# Design review: a minibinder for a ferric-citrate transporter ATPase

A phenylalanine on a short, greasy loop marks this site on the ferric-citrate ABC transporter ATPase from Burkholderiales. The starting design against it is a helical minibinder of 74 residues. All structures and binding outcomes here are computed predictions, and none has been measured.

Target sequence: MNAPVAPRETGGPGPTLRADGLQVALGDHPVLHDLSLSLEPGWTAIVGPNGAGKSTLLRTLAGLLTPARGSVWLQQRRLAEWPARERARRIAWLAQQGDTSGDLTVRETVQLGRLPQLGLFALPGPADEAIVDEAMAATECSAWQHARLHELSGGERQRVLLARALAVRAPVLLLDEPTTHLDPPHQVALVRLLRRLARGHTVVSVLHDLPLALQADRLVVLQAGRLRAEGEHDDPALHHALVDVFDGALRIEPLPSPGGVQRYITVPHLPADAAP

Starting binder sequence: SLLDEIEEDVMIIFALQPSMKSKEKMLKYIEDLREVVKKGKDGDSDETEKKIEKILKKFRKLADKPEEAFAKSQ

A model of the two together, with the target as the first chain:
């Protein structure tokens, strides 16, 4: 159970997103096999080896892929029964990035996050501009909001696209590898942001960086299109499963944690270094 | 309504685009749709529908096939 948010908790926790018996193929290639899980309010990281189906699961949860069998549920309603615009208002999506360069300014790019609320034909108002300002501040891109995307580094573009997702103001956030191209200070800033959002949202991230994934509240471990394990970040059974799906190529060690929640990190399982 | 259906279809297709360059091209067609709808309030409804259909054809031609695009990105 997530820690209570401050006295303004009258809105309650974010909604539950549930997968029930998912069978998902890409073309004729099966990717997910009878996969069921419940994504509760808080921050959940999806991890697993390459080819485990992590991005396919996230896109299916977003309503961007139609499962061959099974259903995705947002609260008590099948996701397929939501009109697409209503889904877009409830679920913000950050895609895994291949080519993120373009001619739009940073501000124009973040403003696209308001389309689910505005639709194609309404004009943005002051409330929308305030939301865009807040999203840019949260991802530290306000100072260069008038720069064009092609003028930015990969990490700067990633932060802009995250701001676009935040500008949706959805109770569910689905983030496909949001740490891509971020240097360590911005990786830390992202973790702090996701922890803050988790107090009132359902945040789900596919993460390749396992040390960062272990900073989530819960983890889901996929292997070969199936759910291998799930649990709290400090669950020893989860840690065992994580080590196992990576063939023992990693160890999980406690971090120094004065006065706080005990956290863990993965390190490569290497032979001891020779003395200098 | 017809505009609601058009809006829903365009939002699905736009959400599926994986690249900012594709989204930028689609935004140009979205602006064209906005202009046609705005002017259509003053004009011939049949001509407006024909213009909308023409823009939607161009918009749809820009869209990658969603499932094939995901397979290539896996």
């Amino acid at each position: 159970m997530n820690a209570p948010v401050a006295p303004r908790e009258t809105g309650g926790p974010g909604p539950t997103l549930r997968a029930d018996g998912l069978q998902v193929a890409l073309g004729d290639h099966p990717v997910l096999h009878d996969l069921s899980l419940s994504l509760e309010p808080g921050w959940t990281a999806i991890v697993g080896p390459n080819g485990a189906g992590k991005s396919t699961l996230l896109r299916t949860l977003a309503g961007l892929l139609t499962p061959a069998r099974g259903s995705v549920w947002l609260q008590q309603r099948r996701l397929a029964e939501w009109p697409a615009r209503e889904r877009a208002r409830r679920i913000a999506w950050l895609a895994q990035q291949g080519d993120t360069s373009g001619d739009l300014t940073v501000r124009e790019t973040v403003q696209l996050g308001r389309l689910p609320q505005l639709g194609l034909f309404a004009l943005p108002g002051p409330a929308d501009e305030a939301i865009v300002d807040e999203a840019m501040a949260a991802t530290e891109c306000s100072a260069w909001q008038h720069a064009r995307l092609h003028e930015l580094s990969g990490g700067e573009r990633q932060r802009v696209l995250l701001a676009r997702a935040l500008a949706v103001r959805a109770p569910v956030l689905l983030l496909d590898e949001p740490t891509t191209h971020l240097d360590p200070p911005h990786q830390v800033a992202l973790v702090r942001l996701l922890r803050r959002l988790a107090r009132g949202h359902t945040v789900v991230s596919v993460l390749h960086d396992l040390p960062l994934a272990l900073q989530a509240d819960r983890l889901v471990v996929l292997q070969a299109g199936r759910l291998r394990a799930e649990g709290e970040h400090d669950d020893p059974a989860l840690h065992h499963a994580l080590v196992d799906v990576f063939d023992g190529a990693l160890r999980i060690e406690p971090l120094p944690s004065p006065g706080g929640v005990q956290r863990y990190i993965t390190v490569p399982h290497l032979p001891a270094d020779a003395a200098p | 309504s017809l505009l609601d259906e058009i809006e829903e279809d365009v939002m699905i297709i736009f959400a599926l685009q994986p690249s900012m360059k594709s989204k930028e091209k689609m935004l140009k067609y979205i602006e064209d749709l906005r202009e046609v709808v705005k002017k259509g309030k003053d004009g011939d409804s049949d001509e407006t529908e024909k213009k909308i259909e023409k823009i939607l054809k161009k918009f749809r031609k820009l869209a990658d096939k969603p499932e094939e695009a995901f397979a290539k990105s896996q």

The binder's first two helices meet that loop at the target's Leu120 and Phe121. Helix 1 also crosses the target's Ala84, Arg85 and Leu115, while helix 2 reaches a second target loop around Asp103. Each mutant is made from and compared with the baseline, meaning the best design so far.

## Helices 1 and 2 along the target's leucines

The first mutant, M11Y, ranks lower than the starting design. The binder's Met11, on helix 1, rests against the target's Leu115, Pro116 and Leu120. Tyrosine brings a rigid ring and a hydroxyl to this nonpolar patch, but the mutant cannot be placed reliably on the target, so its contacts are unknown.

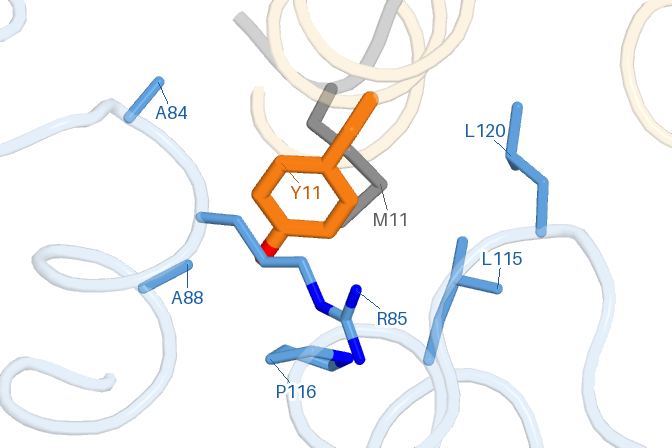
M11Y beside the target's Leu115, Pro116 and Leu120, with the old side chain in gray, the new one in orange and target residues in blue. Here and below, any dashes link polar atoms that lie close in one sampled model; the text goes by what most predictions agree on, which may be fewer bonds.

With M11F, the modelled interaction gets weaker. Phenylalanine offers the same patch a ring without the hydroxyl, yet the binding mode is again uncertain. The hydroxyl alone is therefore unlikely to explain the previous result, and in the starting sequence methionine fares better than either ring.

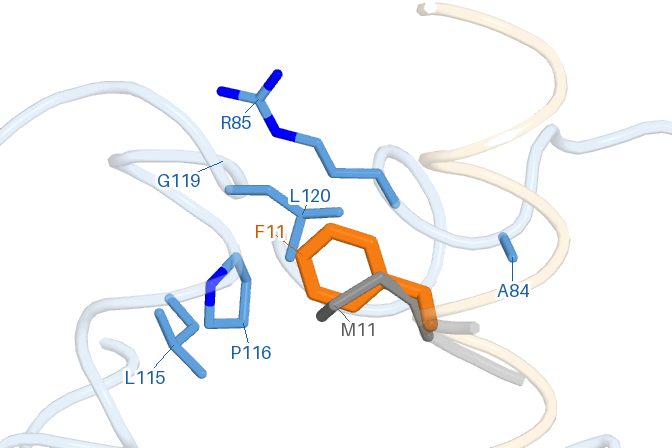
M11F with the target's Ala84, Arg85, Leu115, Pro116 and Leu120.

Combining E24I and L33F, both on helix 2, gives a poorer predicted binder. The binder's Glu24 hydrogen-bonds to the backbone of the target's Asp103 and Leu104, whereas its Leu33 only grazes the target's Phe121. Isoleucine cannot make those bonds, which is a plausible cost, though no dependable complex emerges and the two substitutions cannot be separated.

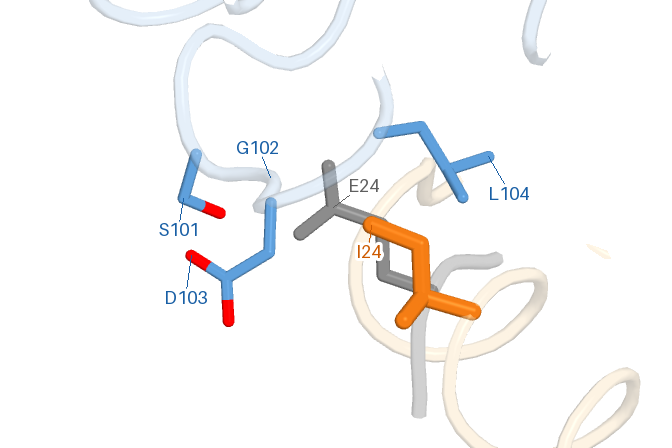
E24I beside the target loop from Ser101 to Leu104.

F14Y is predicted to diminish binding. The binder's Phe14 lies against the target's Leu112 and Leu115, and the substitution adds a hydroxyl to its ring. Burying that group may be costly unless it finds a partner, but the mutant's placement is too doubtful to check.

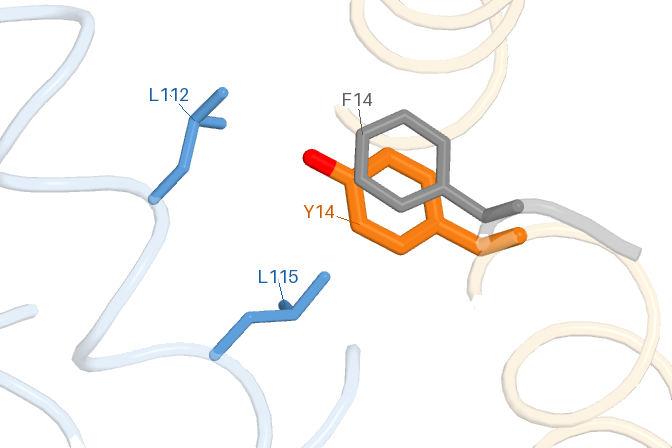
F14Y with the target's Leu112 and Leu115.

The L3F mutant is predicted to bind more weakly. Leu3, near the start of the binder's helix 1, touches the target's Phe121. Two phenyl rings can pair well in principle, but no settled arrangement shows them doing so here. The starting design remains the baseline.

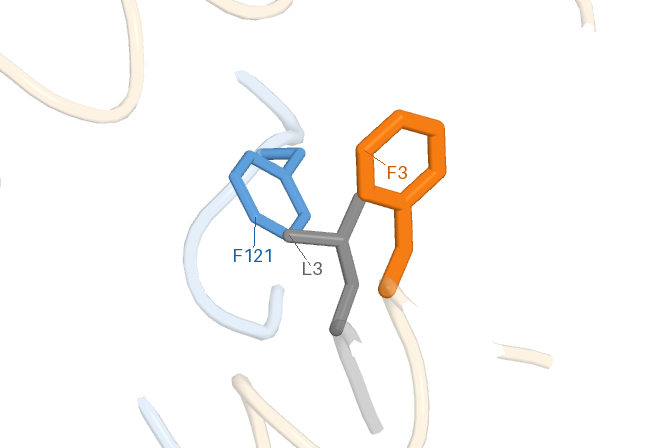
L3F next to the target's Phe121.

## Around the target's Leu64, Arg85 and Asp103

Together, L16R and K57E rank higher, and both enter the baseline. The binder's Leu16 sits against the target's Leu64, which Arg16 only brushes. Position 57, on binder helix 3, has no lasting target contact as either lysine or glutamate. The contacts do not explain the gain, and neither substitution can take the credit alone.

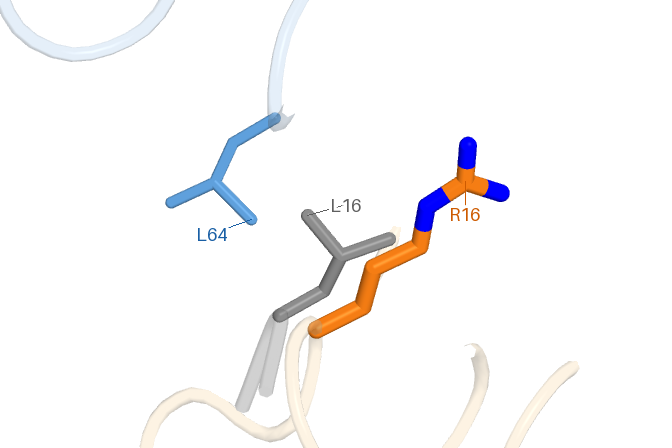
L16R next to the target's Leu64.

Pairing E7P with E8V makes the modelled interaction much weaker. In the baseline, the binder's Glu7 forms a salt bridge with the target's Arg85 and a hydrogen bond to the backbone of Leu120. Its neighbour Glu8 bonds to the backbone of the target's Ala84. Neither new side chain can do this, and proline may also distort helix 1. These are inferences, since the mutant has no trustworthy pose of its own.

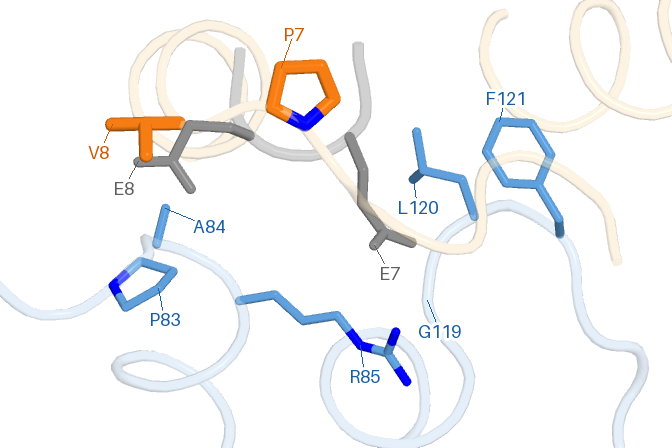
E7P and E8V laid onto the earlier design's pose, with the target's Pro83, Ala84, Arg85 and Leu120.

The mutant carrying K21I and E24R ranks lower. The binder's Lys21 makes no consistent target contact, while its Glu24 sits close to the like charge of the target's Asp103. Arginine might seem the better match, but it cannot accept backbone hydrogen bonds as glutamate can. With the complex unresolved, the cause stays open, although both mutants that remove Glu24 fall behind.

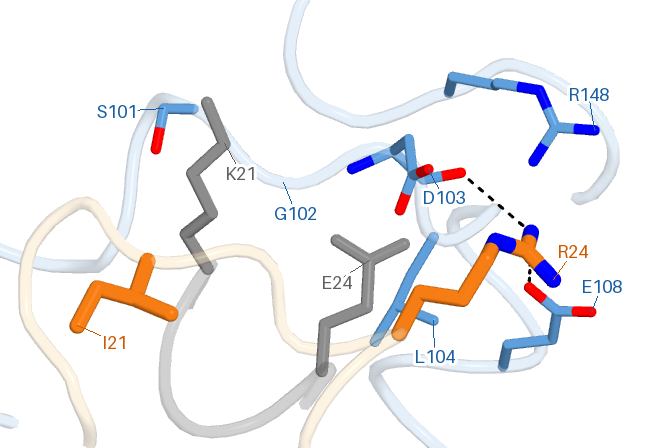
E24R and K21I with the target's Ser101 to Leu104, Glu108 and Arg148.

E7D yields a far poorer predicted binder, with no well-defined position on the target. Aspartate keeps the charge of the binder's Glu7 and is just one methylene shorter. Charge alone thus appears insufficient, perhaps because the carboxylate needs glutamate's reach to meet the target's Arg85 and the adjoining loop.

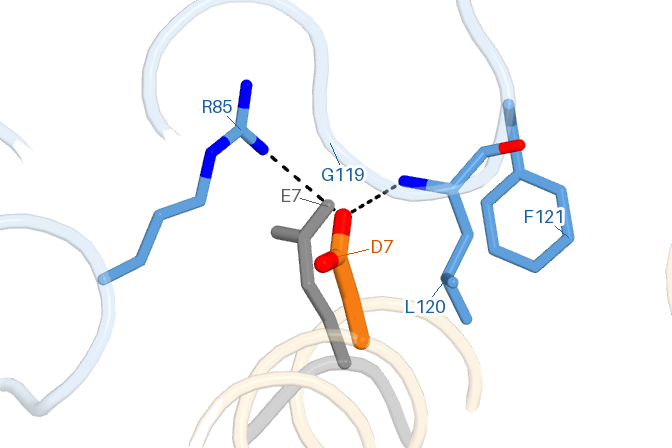
E7D with the target's Arg85, Gly119, Leu120 and Phe121.

A15S with K65E leaves the ranking about the same. Binder position 15 skims the target's Leu64 as either alanine or serine, and position 65, in a binder loop, has no stable target contact before or after. The binder's Met20 loses touch with the target's Thr109 at no evident cost. Neither substitution is kept.

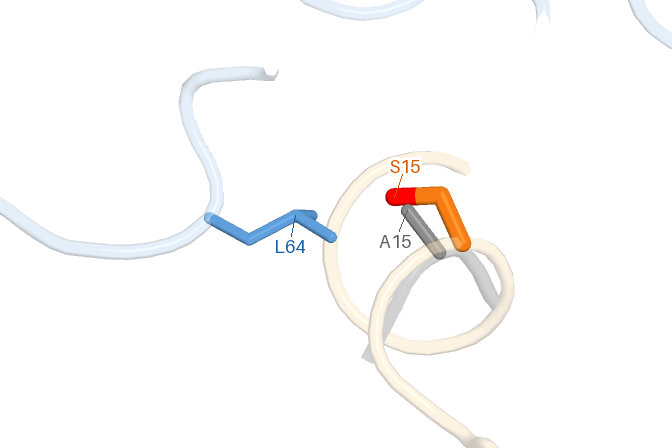
A15S next to the target's Leu64.

E8Q and I30P together are predicted to diminish binding sharply. The binder's Glu8 lies against the target's Pro83 and Ala84, and its Ile30 against the target's Leu120. Glutamine can still form hydrogen bonds, whereas proline inside helix 2 removes a backbone hydrogen bond and could kink it. Proline is the likelier cause, but it is not tested alone and the mutant's contacts cannot be read reliably.

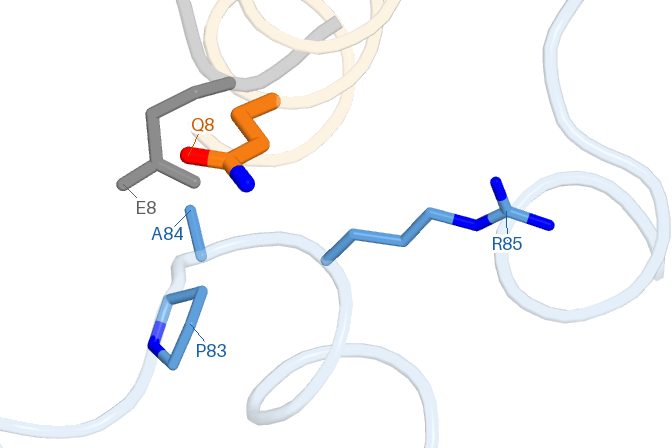
E8Q with the target's Pro83, Ala84 and Arg85.

E7S ranks far lower than the baseline. Serine is uncharged and short, so it cannot replace the salt bridge to the target's Arg85, and no convincing complex is predicted. Taken with the proline and aspartate mutants, this suggests that binder position 7 needs glutamate's length and probably its charge too.

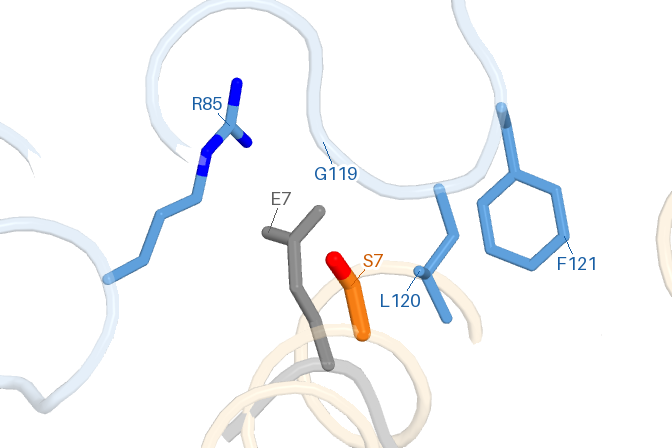
E7S with the target's Arg85, Gly119, Leu120 and Phe121.

## The surface around the target's Leu112

The combination of M11F and M20Q is predicted to bind far more tightly, and it becomes the baseline. The binder's Phe11 touches the same target residues that Met11 does in the preceding baseline: Ala84, Arg85, Leu115 and Pro116. On helix 2, Met20 lies against the target's Thr100, Leu104, Thr109 and Leu149, while Gln20 moves to Ser101 and Gly102, a stretch of loop that may suit a polar amide.

Other contacts shift as well. The binder's Phe14 gains the target's Ala88 and Pro116, and its Gln17 gains a hydrogen bond to the backbone of the target's Trp93. Meanwhile the binder's Glu7 loses its hydrogen bond and packing with the target's Leu120, and its Ile12 leaves the target's Ala84. Because M11F alone ranks lower in the starting design, the ring's value may depend on Gln20 or on the earlier L16R and K57E. Alternatively, M20Q may supply the gain, but no mutant isolates it.

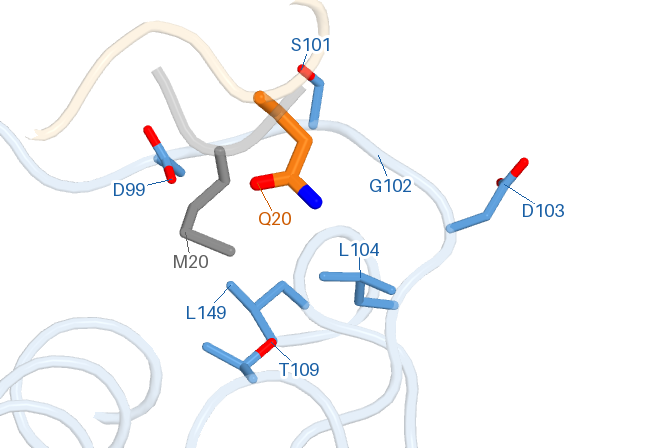
M20Q with the target's Ser101, Gly102, Leu104, Thr109 and Leu149.

K23Y is predicted to boost binding and is carried forward. The binder's Lys23, on helix 2, holds a positive charge near the target's Arg164. Tyr23 instead lies against both Arg164 and Leu112, so the gain plausibly comes from relieving repulsion and adding nonpolar contact. Elsewhere, the binder's Glu7, Phe11 and Ser19 pick up the target's Leu120, Gly119 and Asp99, respectively, while its Gln20 and Leu27 let go of the target's Gly102 and Leu104.

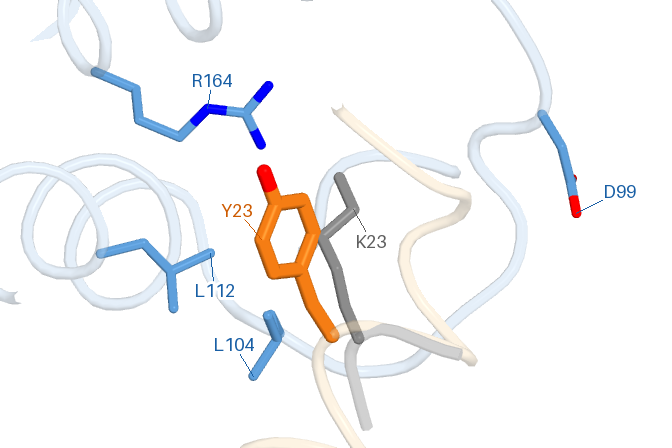
K23Y with the target's Asp99, Leu104, Leu112 and Arg164.

On this baseline, F14Y leaves predicted binding essentially unchanged. The binder's Tyr14 keeps the ring's contacts with the target's Ala88, Leu112, Leu115 and Pro116, and adds a hydrogen bond to the Leu112 backbone. That bond may just repay the cost of burying the hydroxyl, which could explain why the substitution is tolerated here and not in the starting design. Phe14 stays.

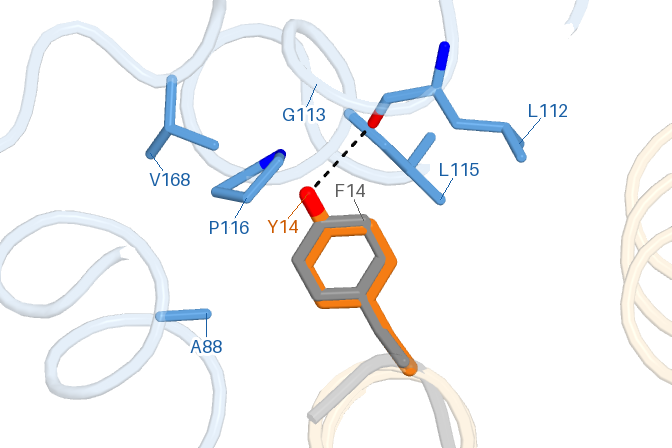
F14Y among the target's Ala88, Leu112, Leu115 and Pro116.

Y23M ranks about level with the baseline and is not adopted. The binder's Met23 keeps tyrosine's contact with the target's Leu112 but gives up Arg164. The binder's Leu27 also regains the target's Leu104, and its Phe11 loses the target's Gly119. An aromatic ring seems optional at position 23, since an uncharged chain that reaches Leu112 does about as well.

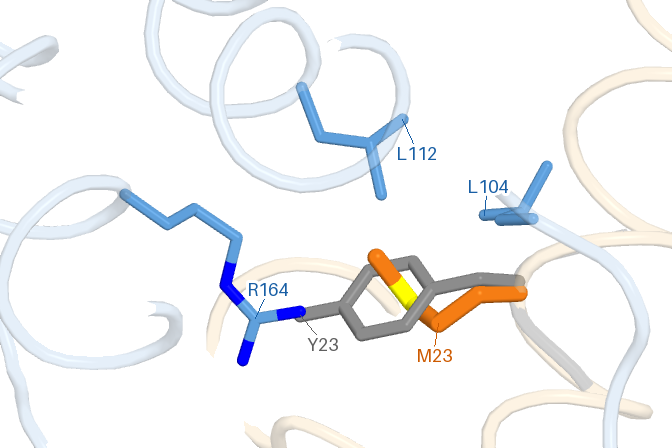
Y23M with the target's Leu104, Leu112 and Arg164.

With F14Y and S19P together, the modelled interaction is about as strong as before. The binder's Tyr14 again bonds to the backbone of the target's Leu112, and Pro19 touches the target's Asp99 just as serine does. The binder's Gln20 and Leu27 gain the target's Leu104, while its Phe11 loses the target's Gly119. Proline is probably tolerated because position 19 lies in a loop. The baseline does not change.

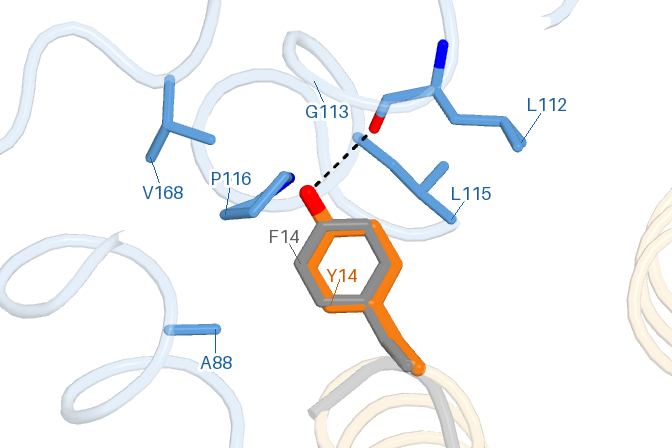
F14Y in the double mutant, with the target's Ala88, Leu112, Leu115 and Pro116.

## The whole interface

The best design carries M11F, L16R, M20Q, K23Y and K57E. It ranks far higher than the starting design, and its interface is predicted with confidence.

Final binder sequence: SLLDEIEEDVFIIFARQPSQKSYEKMLKYIEDLREVVKKGKDGDSDETEKKIEKILEKFRKLADKPEEAFAKSQ

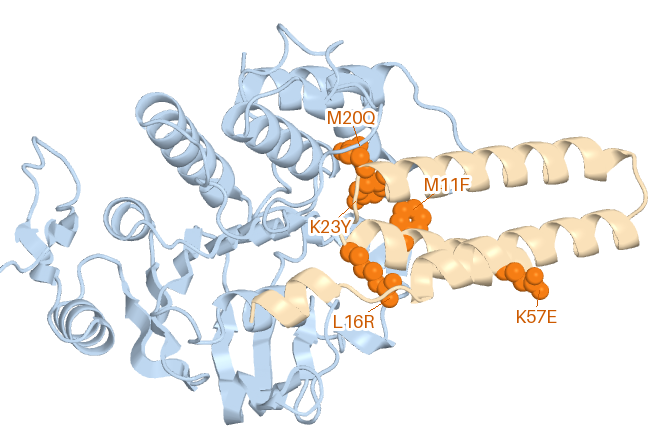
The final complex, with the target in pale blue, the binder in pale orange and side chains that differ from the start as orange spheres.

The predictions favor a nonpolar centre flanked by polar anchors. At the centre, the binder's Phe11 and Phe14 cover the target's Leu115 and Pro116, although the ring at position 11 succeeds only alongside other substitutions. Position 23 does better with an uncharged side chain that reaches the target's Leu112, either tyrosine or methionine, than with lysine near Arg164. The binder's Val10, Ile30, Leu33, Arg34 and Val37 surround the target's Leu120 and Phe121, and its Phe70 meets the target's Leu26, Arg59 and Leu65, but none of these is tested individually.

The clearest anchor is the binder's Glu7, paired with the target's Arg85. Glutamate also appears favored at position 24, where it bonds to the backbone of the target's Asp103 and Leu104, though that evidence comes from double mutants. The binder's Glu8 and Gln17 add bonds to the target backbone, and glutamine at position 20 is best kept together with Phe11.

The predictions argue against shortening Glu7, replacing Glu24 merely because an acid lies nearby, putting phenylalanine at position 3, or placing proline within the two main binding helices. A hydroxyl on the ring at position 14 is at best neutral, even when it makes a new hydrogen bond.